Interviewer: Which surface does this nanobody cover on its target, a DUF3572 domain-containing protein from Hyphomicrobiales?

Target: MTPEAAETLALEAISFIAGDEDLVAGLFDQTGMGVDELRDALGNADTVGQTLAGVLDYLLMNDEWVLNFAEQVNIAPEKVLSARVALPGGQHWGSI

Starting nanobody: EVQLVESGGGLVQAGGSLRLSCVASGITANTNFMAWYRQPPGNERDWVATILKNLKLYADSVKGRFTVSRDNAKNTLYLQMNSLEPEDTATYYCWDIIRKIWGQGTLVTVSS

Here is the predicted structure of the unmutated complex.
Amino acid sequence: MTPEAAETLALEAISFIAGDEDLVAGLFDQTGMGVDELRDALGNADTVGQTLAGVLDYLLMNDEWVLNFAEQVNIAPEKVLSARVALPGGQHWGSI
Amino acid sequence: EVQLVESGGGLVQAGGSLRLSCVASGITANTNFMAWYRQPPGNERDWVATILKNLKLYADSVKGRFTVSRDNAKNTLYLQMNSLEPEDTATYYCWDIIRKIWGQGTLVTVSS
């Protein structure tokens, strides 16, 4: 999976998370970011990739979330992990 | 290559309206994941609005006055600005989140 395709999938994951108030709250708790910090990070070429990797890390904590997201965007569920591997820090995931 | 070109800026009196356009051009251009930012004179760049396909997000300072939209057939992102105030004076930029490119900017001046 290309980094661009992985970032695309991670941005779609933000839309999925935004549709559920409990998921939004958990994302901000896990990342330590608020809404303003997330949007500022997405407006900086140096931080976009790492920020999107953090979004996928959160989603990957729960298999049911991954399955629901994959169904919503019509992809195979294993592509979520493939996307994480293609983003910054993904080498750690690929060893699993 | 993808390029972004903003237009629609100009001088307007307080309470007026403007519509900004951002045209994305290039073989791989699309407007699925875009944002509007603005830089007031002598100040830092501020976030205005983000669009992630059908999800639209706005800064509190513009909520209810500004509307972001897309025309997929034209690869164009829009910002409809209503009830403009002098504090809205800035250079407005569109941003492609995936390709990490800025447009050139379009100046909006709101006079009292």

Designer: A mostly helical patch, with acidic E4, E7 and E12, hydrophobic L11, I14, L42 and V48, and basic R39. Numbering is sequential along each chain, not by an antibody scheme. All structures and binding changes here are computed, with no measurement to confirm them.

Interviewer: What does L to Y at binder position 57 do? This CDR2 leucine has no stable contact with the target.

Designer: The design ranks lower than the start. Tyrosine grazes the target's S15 and A18, while the binder's L55 loses A18, perhaps a poor exchange. Leucine stays.

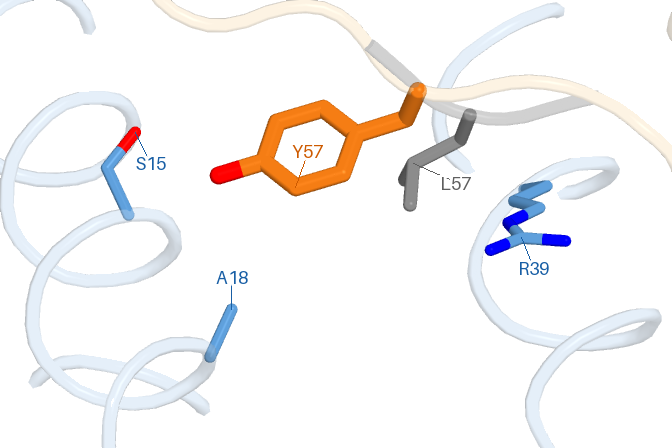
L to Y at position 57 near target S15, A18 and R39, with the old side chain gray, the new orange and target residues blue. Each close-up shows one of several predicted models, with close polar atoms joined by dashes; the text counts only contacts that most of the models share.

Interviewer: And I to V at position 98, in CDR3? The isoleucine rests against target E4, E7, T8 and L11.

Designer: Computed binding goes up, making this the best design so far. Valine keeps only E4. Lost contacts don't explain a gain, though a smaller side chain may fit more easily against the helix.

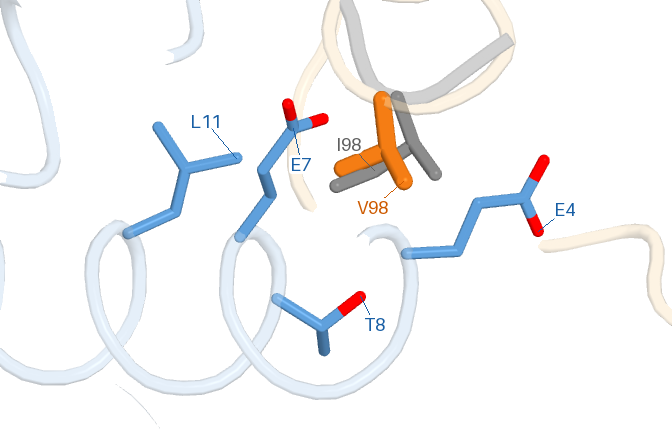
I to V at position 98, with target E4, E7, T8 and L11.

Interviewer: CDR3's K100 forms a salt bridge with target E7 and lies against A45 and V48. What about K to Y at position 100?

Designer: Predicted affinity decreases sharply, so lysine remains. Tyrosine still meets A45 and V48 and hydrogen-bonds to E7, but a neutral hydroxyl probably cannot replace the charge pairing.

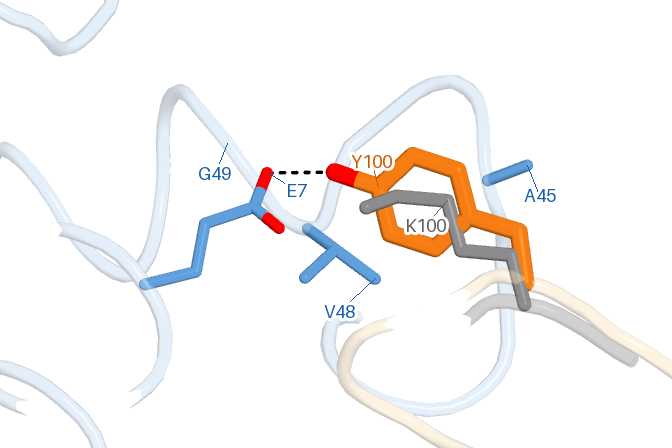
K to Y at position 100, with target E7, A45 and V48.

Interviewer: Take F to V at position 33 with I to Y at position 97. In CDR1, F33 covers target T8, L11 and E12, while CDR3's I97 touches L11 and L42.

Designer: The pair ranks far lower and is dropped. The prediction gives no reliable placement of the binder. Shrinking one side chain and enlarging another may spoil the fit around L11, but their effects can't be separated.

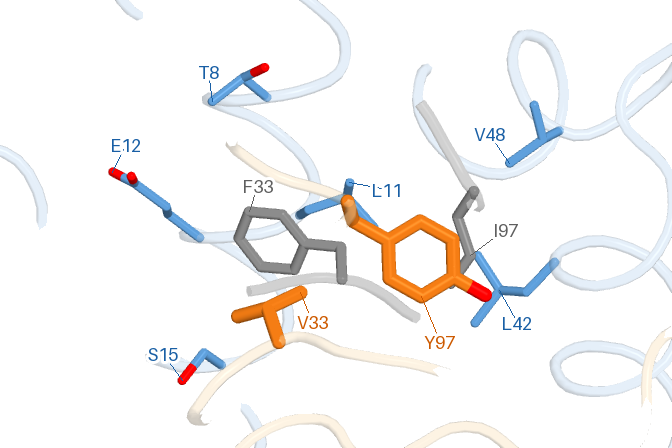
F to V at position 33 and I to Y at position 97, with target T8, L11, E12 and L42.

Interviewer: How does K to R at position 53 fare? This CDR2 lysine lies against target E12 and forms a salt bridge with it.

Designer: It is expected to be a much stronger binder and becomes the best design so far. Arginine keeps the bridge, and its broad guanidinium group may engage the carboxylate with better geometry.

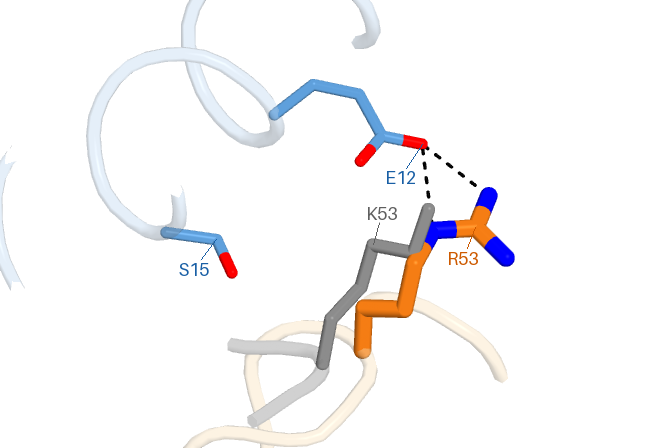
K to R at position 53, with target E12 and S15.

Interviewer: Next door is N to D at position 54, where the asparagine makes no lasting target contact.

Designer: That is predicted to be neutral and isn't kept. Aspartate doesn't engage the target either, which probably explains why the added charge matters little.

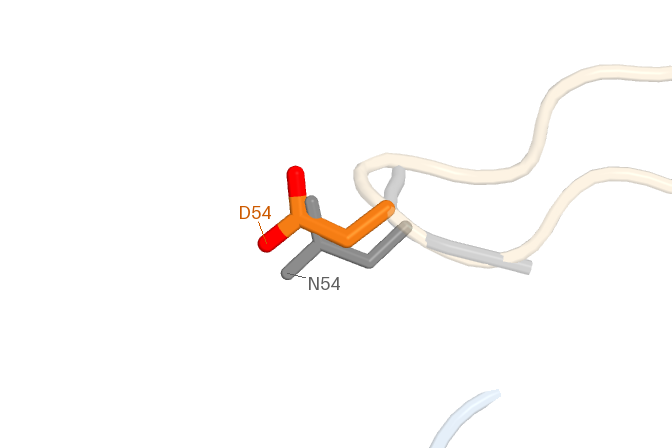
N to D at position 54, with no target residue close enough to draw.

Interviewer: What about F to M at position 33 plus L to M at position 55? The binder's F33 now contacts target L11 and E12, and L55 brushes A18.

Designer: Computed binding goes down steeply, and both are discarded. No dependable arrangement of the complex emerges. Flexible methionine may be a poor substitute for a flat ring, though the replacement at 55 could also contribute.

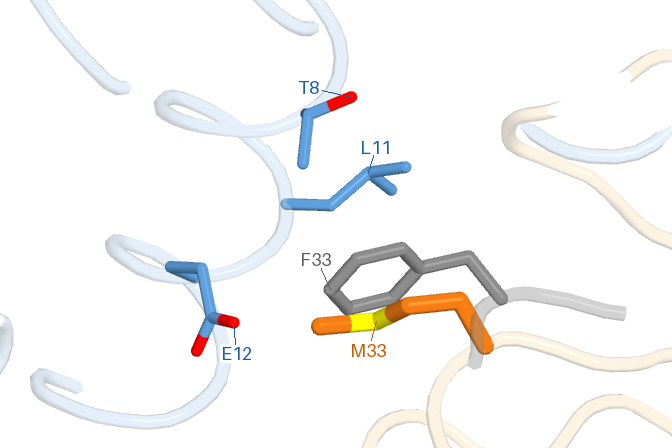
F to M at position 33, with target T8, L11 and E12.

Interviewer: Consider R to G at position 53 and V to L at position 98. The arginine pairs with target E12, and the valine touches E4.

Designer: This ranks far below the best design so far, which stands. Glycine loses E12, leucine touches E7 and L11 instead of E4, and the binder's I97 loses L42. The missing salt bridge is a plausible cause, but extra bulk at 98 may matter too.

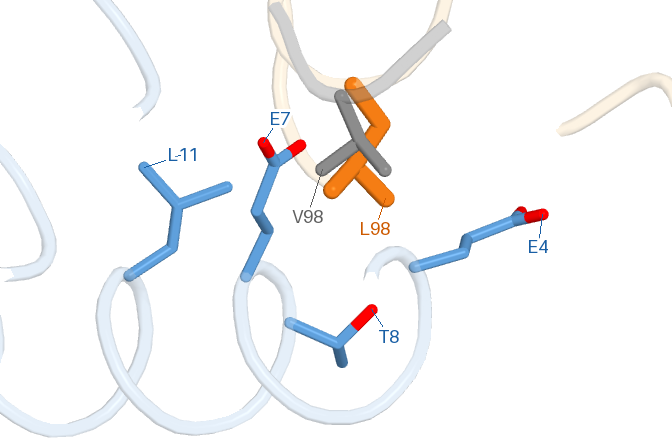
V to L at position 98, with target E4, E7, T8 and L11.

Interviewer: And T to V at position 31 with L to I at position 52? CDR1's T31 has no steady partner on the target, while CDR2's L52 meets I14.

Designer: Predicted affinity increases, and both carry forward in the best design so far. V31 makes no stable contact, whereas I52 reaches target L11 as well as I14. Better hydrophobic packing is a reasonable guess, although neither replacement is seen alone.

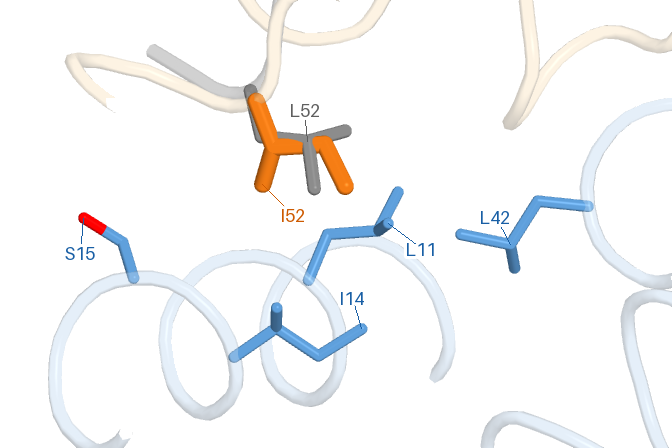
L to I at position 52, with target L11, I14, S15 and L42.

Interviewer: What follows from T to I at position 50 and R to Q at position 53? CDR2's T50 skims target R39, and R53 has its bridge to E12.

Designer: The pair is predicted to be strongly deleterious and is set aside. I50 grazes R39 and L42, and neutral Q53 only brushes E12 and S15. The binder's Y37 gains G43, and L57 and Y58 gain R39, but I52 loses I14, I97 loses L42, and W95 loses its hydrogen bond to L42's backbone. The binder seems to shift, and either replacement could be responsible.

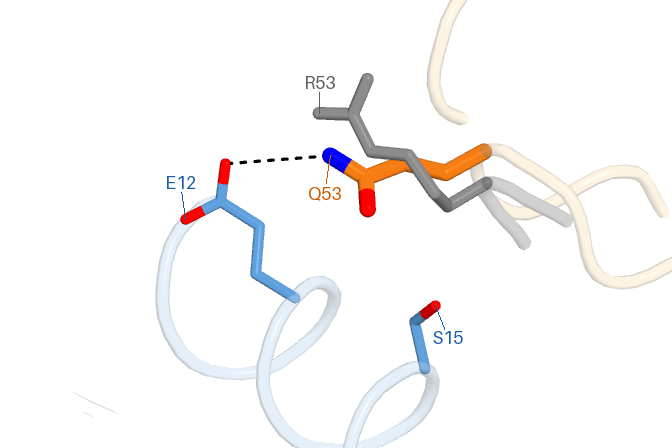
R to Q at position 53, with target E12 and S15.

Interviewer: Suppose we combine I to M at position 97 with K to S at position 100. I97 sits against target L11 and L42, and K100 against E7, A45 and V48.

Designer: We expect a much weaker binder, so neither is retained. Its position on the target is too uncertain to read contacts from. Changing a hydrophobic contact and removing a charge together may loosen CDR3's hold.

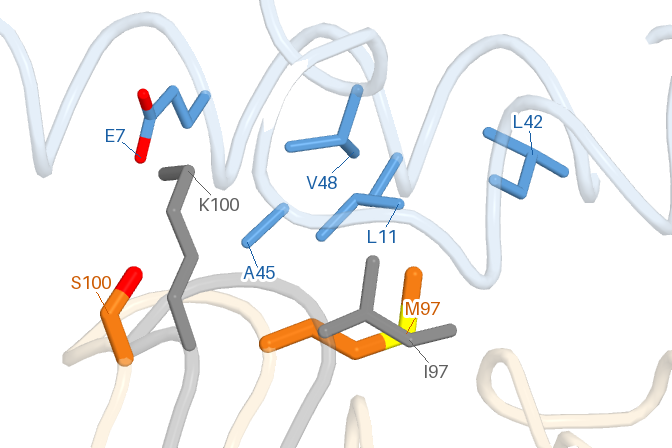
I to M at position 97 and K to S at position 100, with target E7, L11, L42, A45 and V48.

Interviewer: And K to S at position 100 alone, replacing that same partner of E7, A45 and V48?

Designer: It also ranks far lower, and lysine stays. Serine loses E7 and scarcely reaches A45 and V48. The binder's W95 loses A45 and its hydrogen bond to L42, and I97 loses L42. Lysine's charge and length appear to steady the loop. This replacement is enough for a large predicted loss, leaving methionine's effect at 97 unknown.

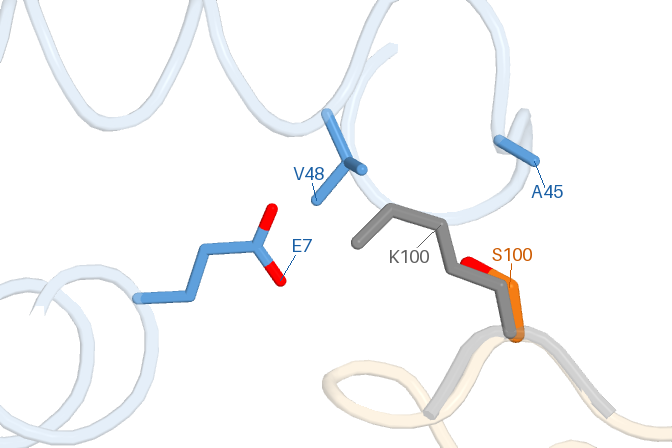
K to S at position 100, with target E7, A45 and V48.

Interviewer: What of T to V at position 50, given threonine's light touch on target R39?

Designer: Computed binding goes down a long way, so threonine is kept. Valine makes no stable target contact, which hardly explains so large a drop. The two are similar in shape, so the hydroxyl may matter, consistent with the design carrying isoleucine here.

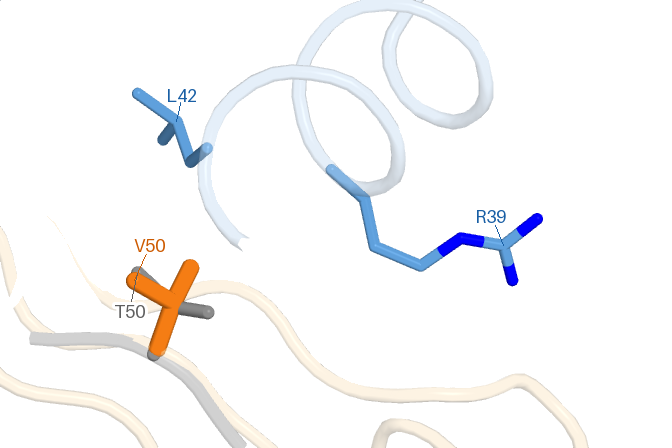
T to V at position 50, with target R39 and L42.

Interviewer: How about R to H at position 53, the salt-bridge partner of target E12?

Designer: Predicted affinity decreases, and arginine remains. Histidine touches and hydrogen-bonds to E12, but it is shorter and mostly uncharged, so it probably replaces the bridge only in part.

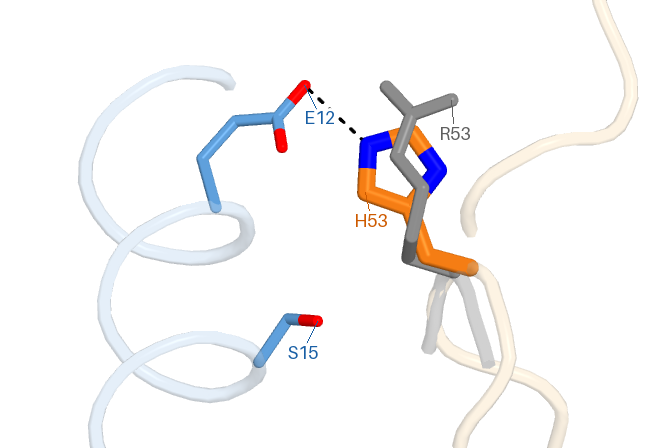
R to H at position 53, with target E12 and S15.

Interviewer: And V to D at position 98, where valine leans on target E4?

Designer: That is predicted to be highly deleterious and isn't adopted. No trustworthy binding geometry appears. Aspartate would bring negative charge near E4 and E7, so repulsion is a likely reason.

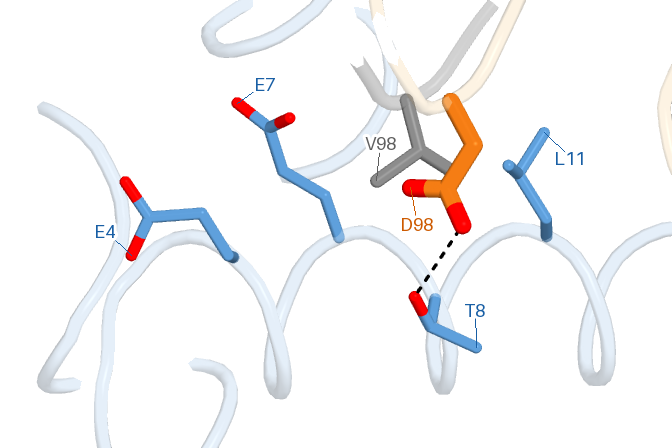
V to D at position 98, with target E4, E7, T8 and L11.

Interviewer: What about F to R at position 33 with R to Y at position 99? F33 covers target T8, L11 and E12, while CDR3's R99 just reaches E4.

Designer: The design ranks much lower and is dropped, with its placement unresolved. Arginine may suit L11 poorly, and tyrosine removes a positive charge near E4, so either could contribute.

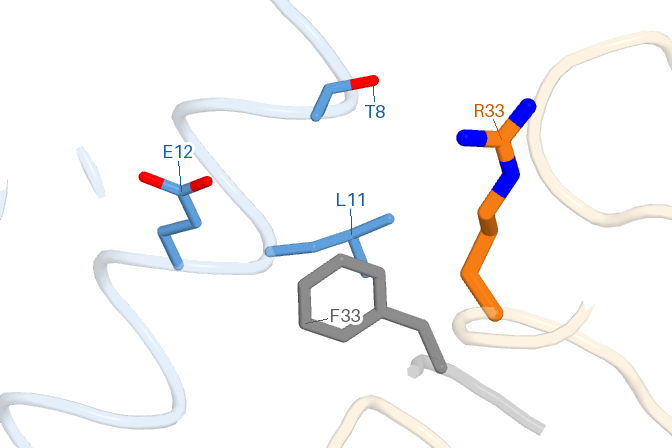
F to R at position 33, with target T8, L11 and E12.

Interviewer: Which design is best overall?

Designer: The one with T to V at position 31, L to I at position 52, K to R at position 53 and I to V at position 98. It ranks far above the start, with a confidently predicted interface.

Its sequence is: EVQLVESGGGLVQAGGSLRLSCVASGITANVNFMAWYRQPPGNERDWVATIIRNLKLYADSVKGRFTVSRDNAKNTLYLQMNSLEPEDTATYYCWDIVRKIWGQGTLVTVSS

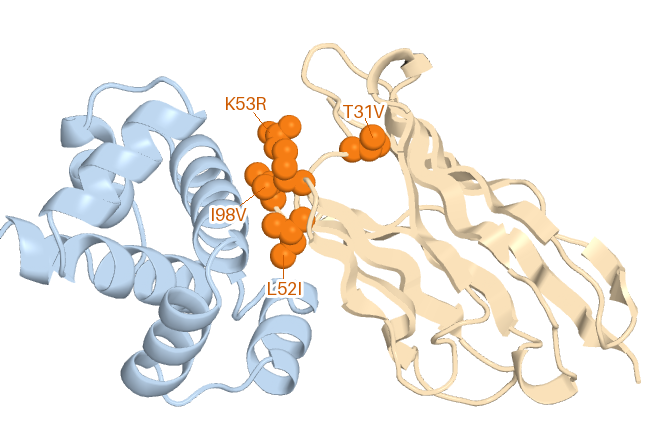
The whole final complex, with the target pale blue, the binder pale orange and side chains that differ from the start as orange spheres.

Interviewer: So what does this target want from a binder?

Designer: The predictions favor long, positive side chains facing its glutamates: arginine at binder position 53 for E12, and lysine at 100 for E7. They favor hydrophobic cover of target L11 by F33, I52 and I97, though those positions change only in paired replacements. Valine suits 98, and threonine suits 50. The binder's W95 hydrogen-bonds to target L42's backbone and lies against G43 and A45, while W47 meets R39 and L55 meets A18, though W47 and W95 are never varied. The predictions argue against removing the charge at 53 or 100, putting an acid at 98, losing the hydroxyl at 50, or placing tyrosine at 57.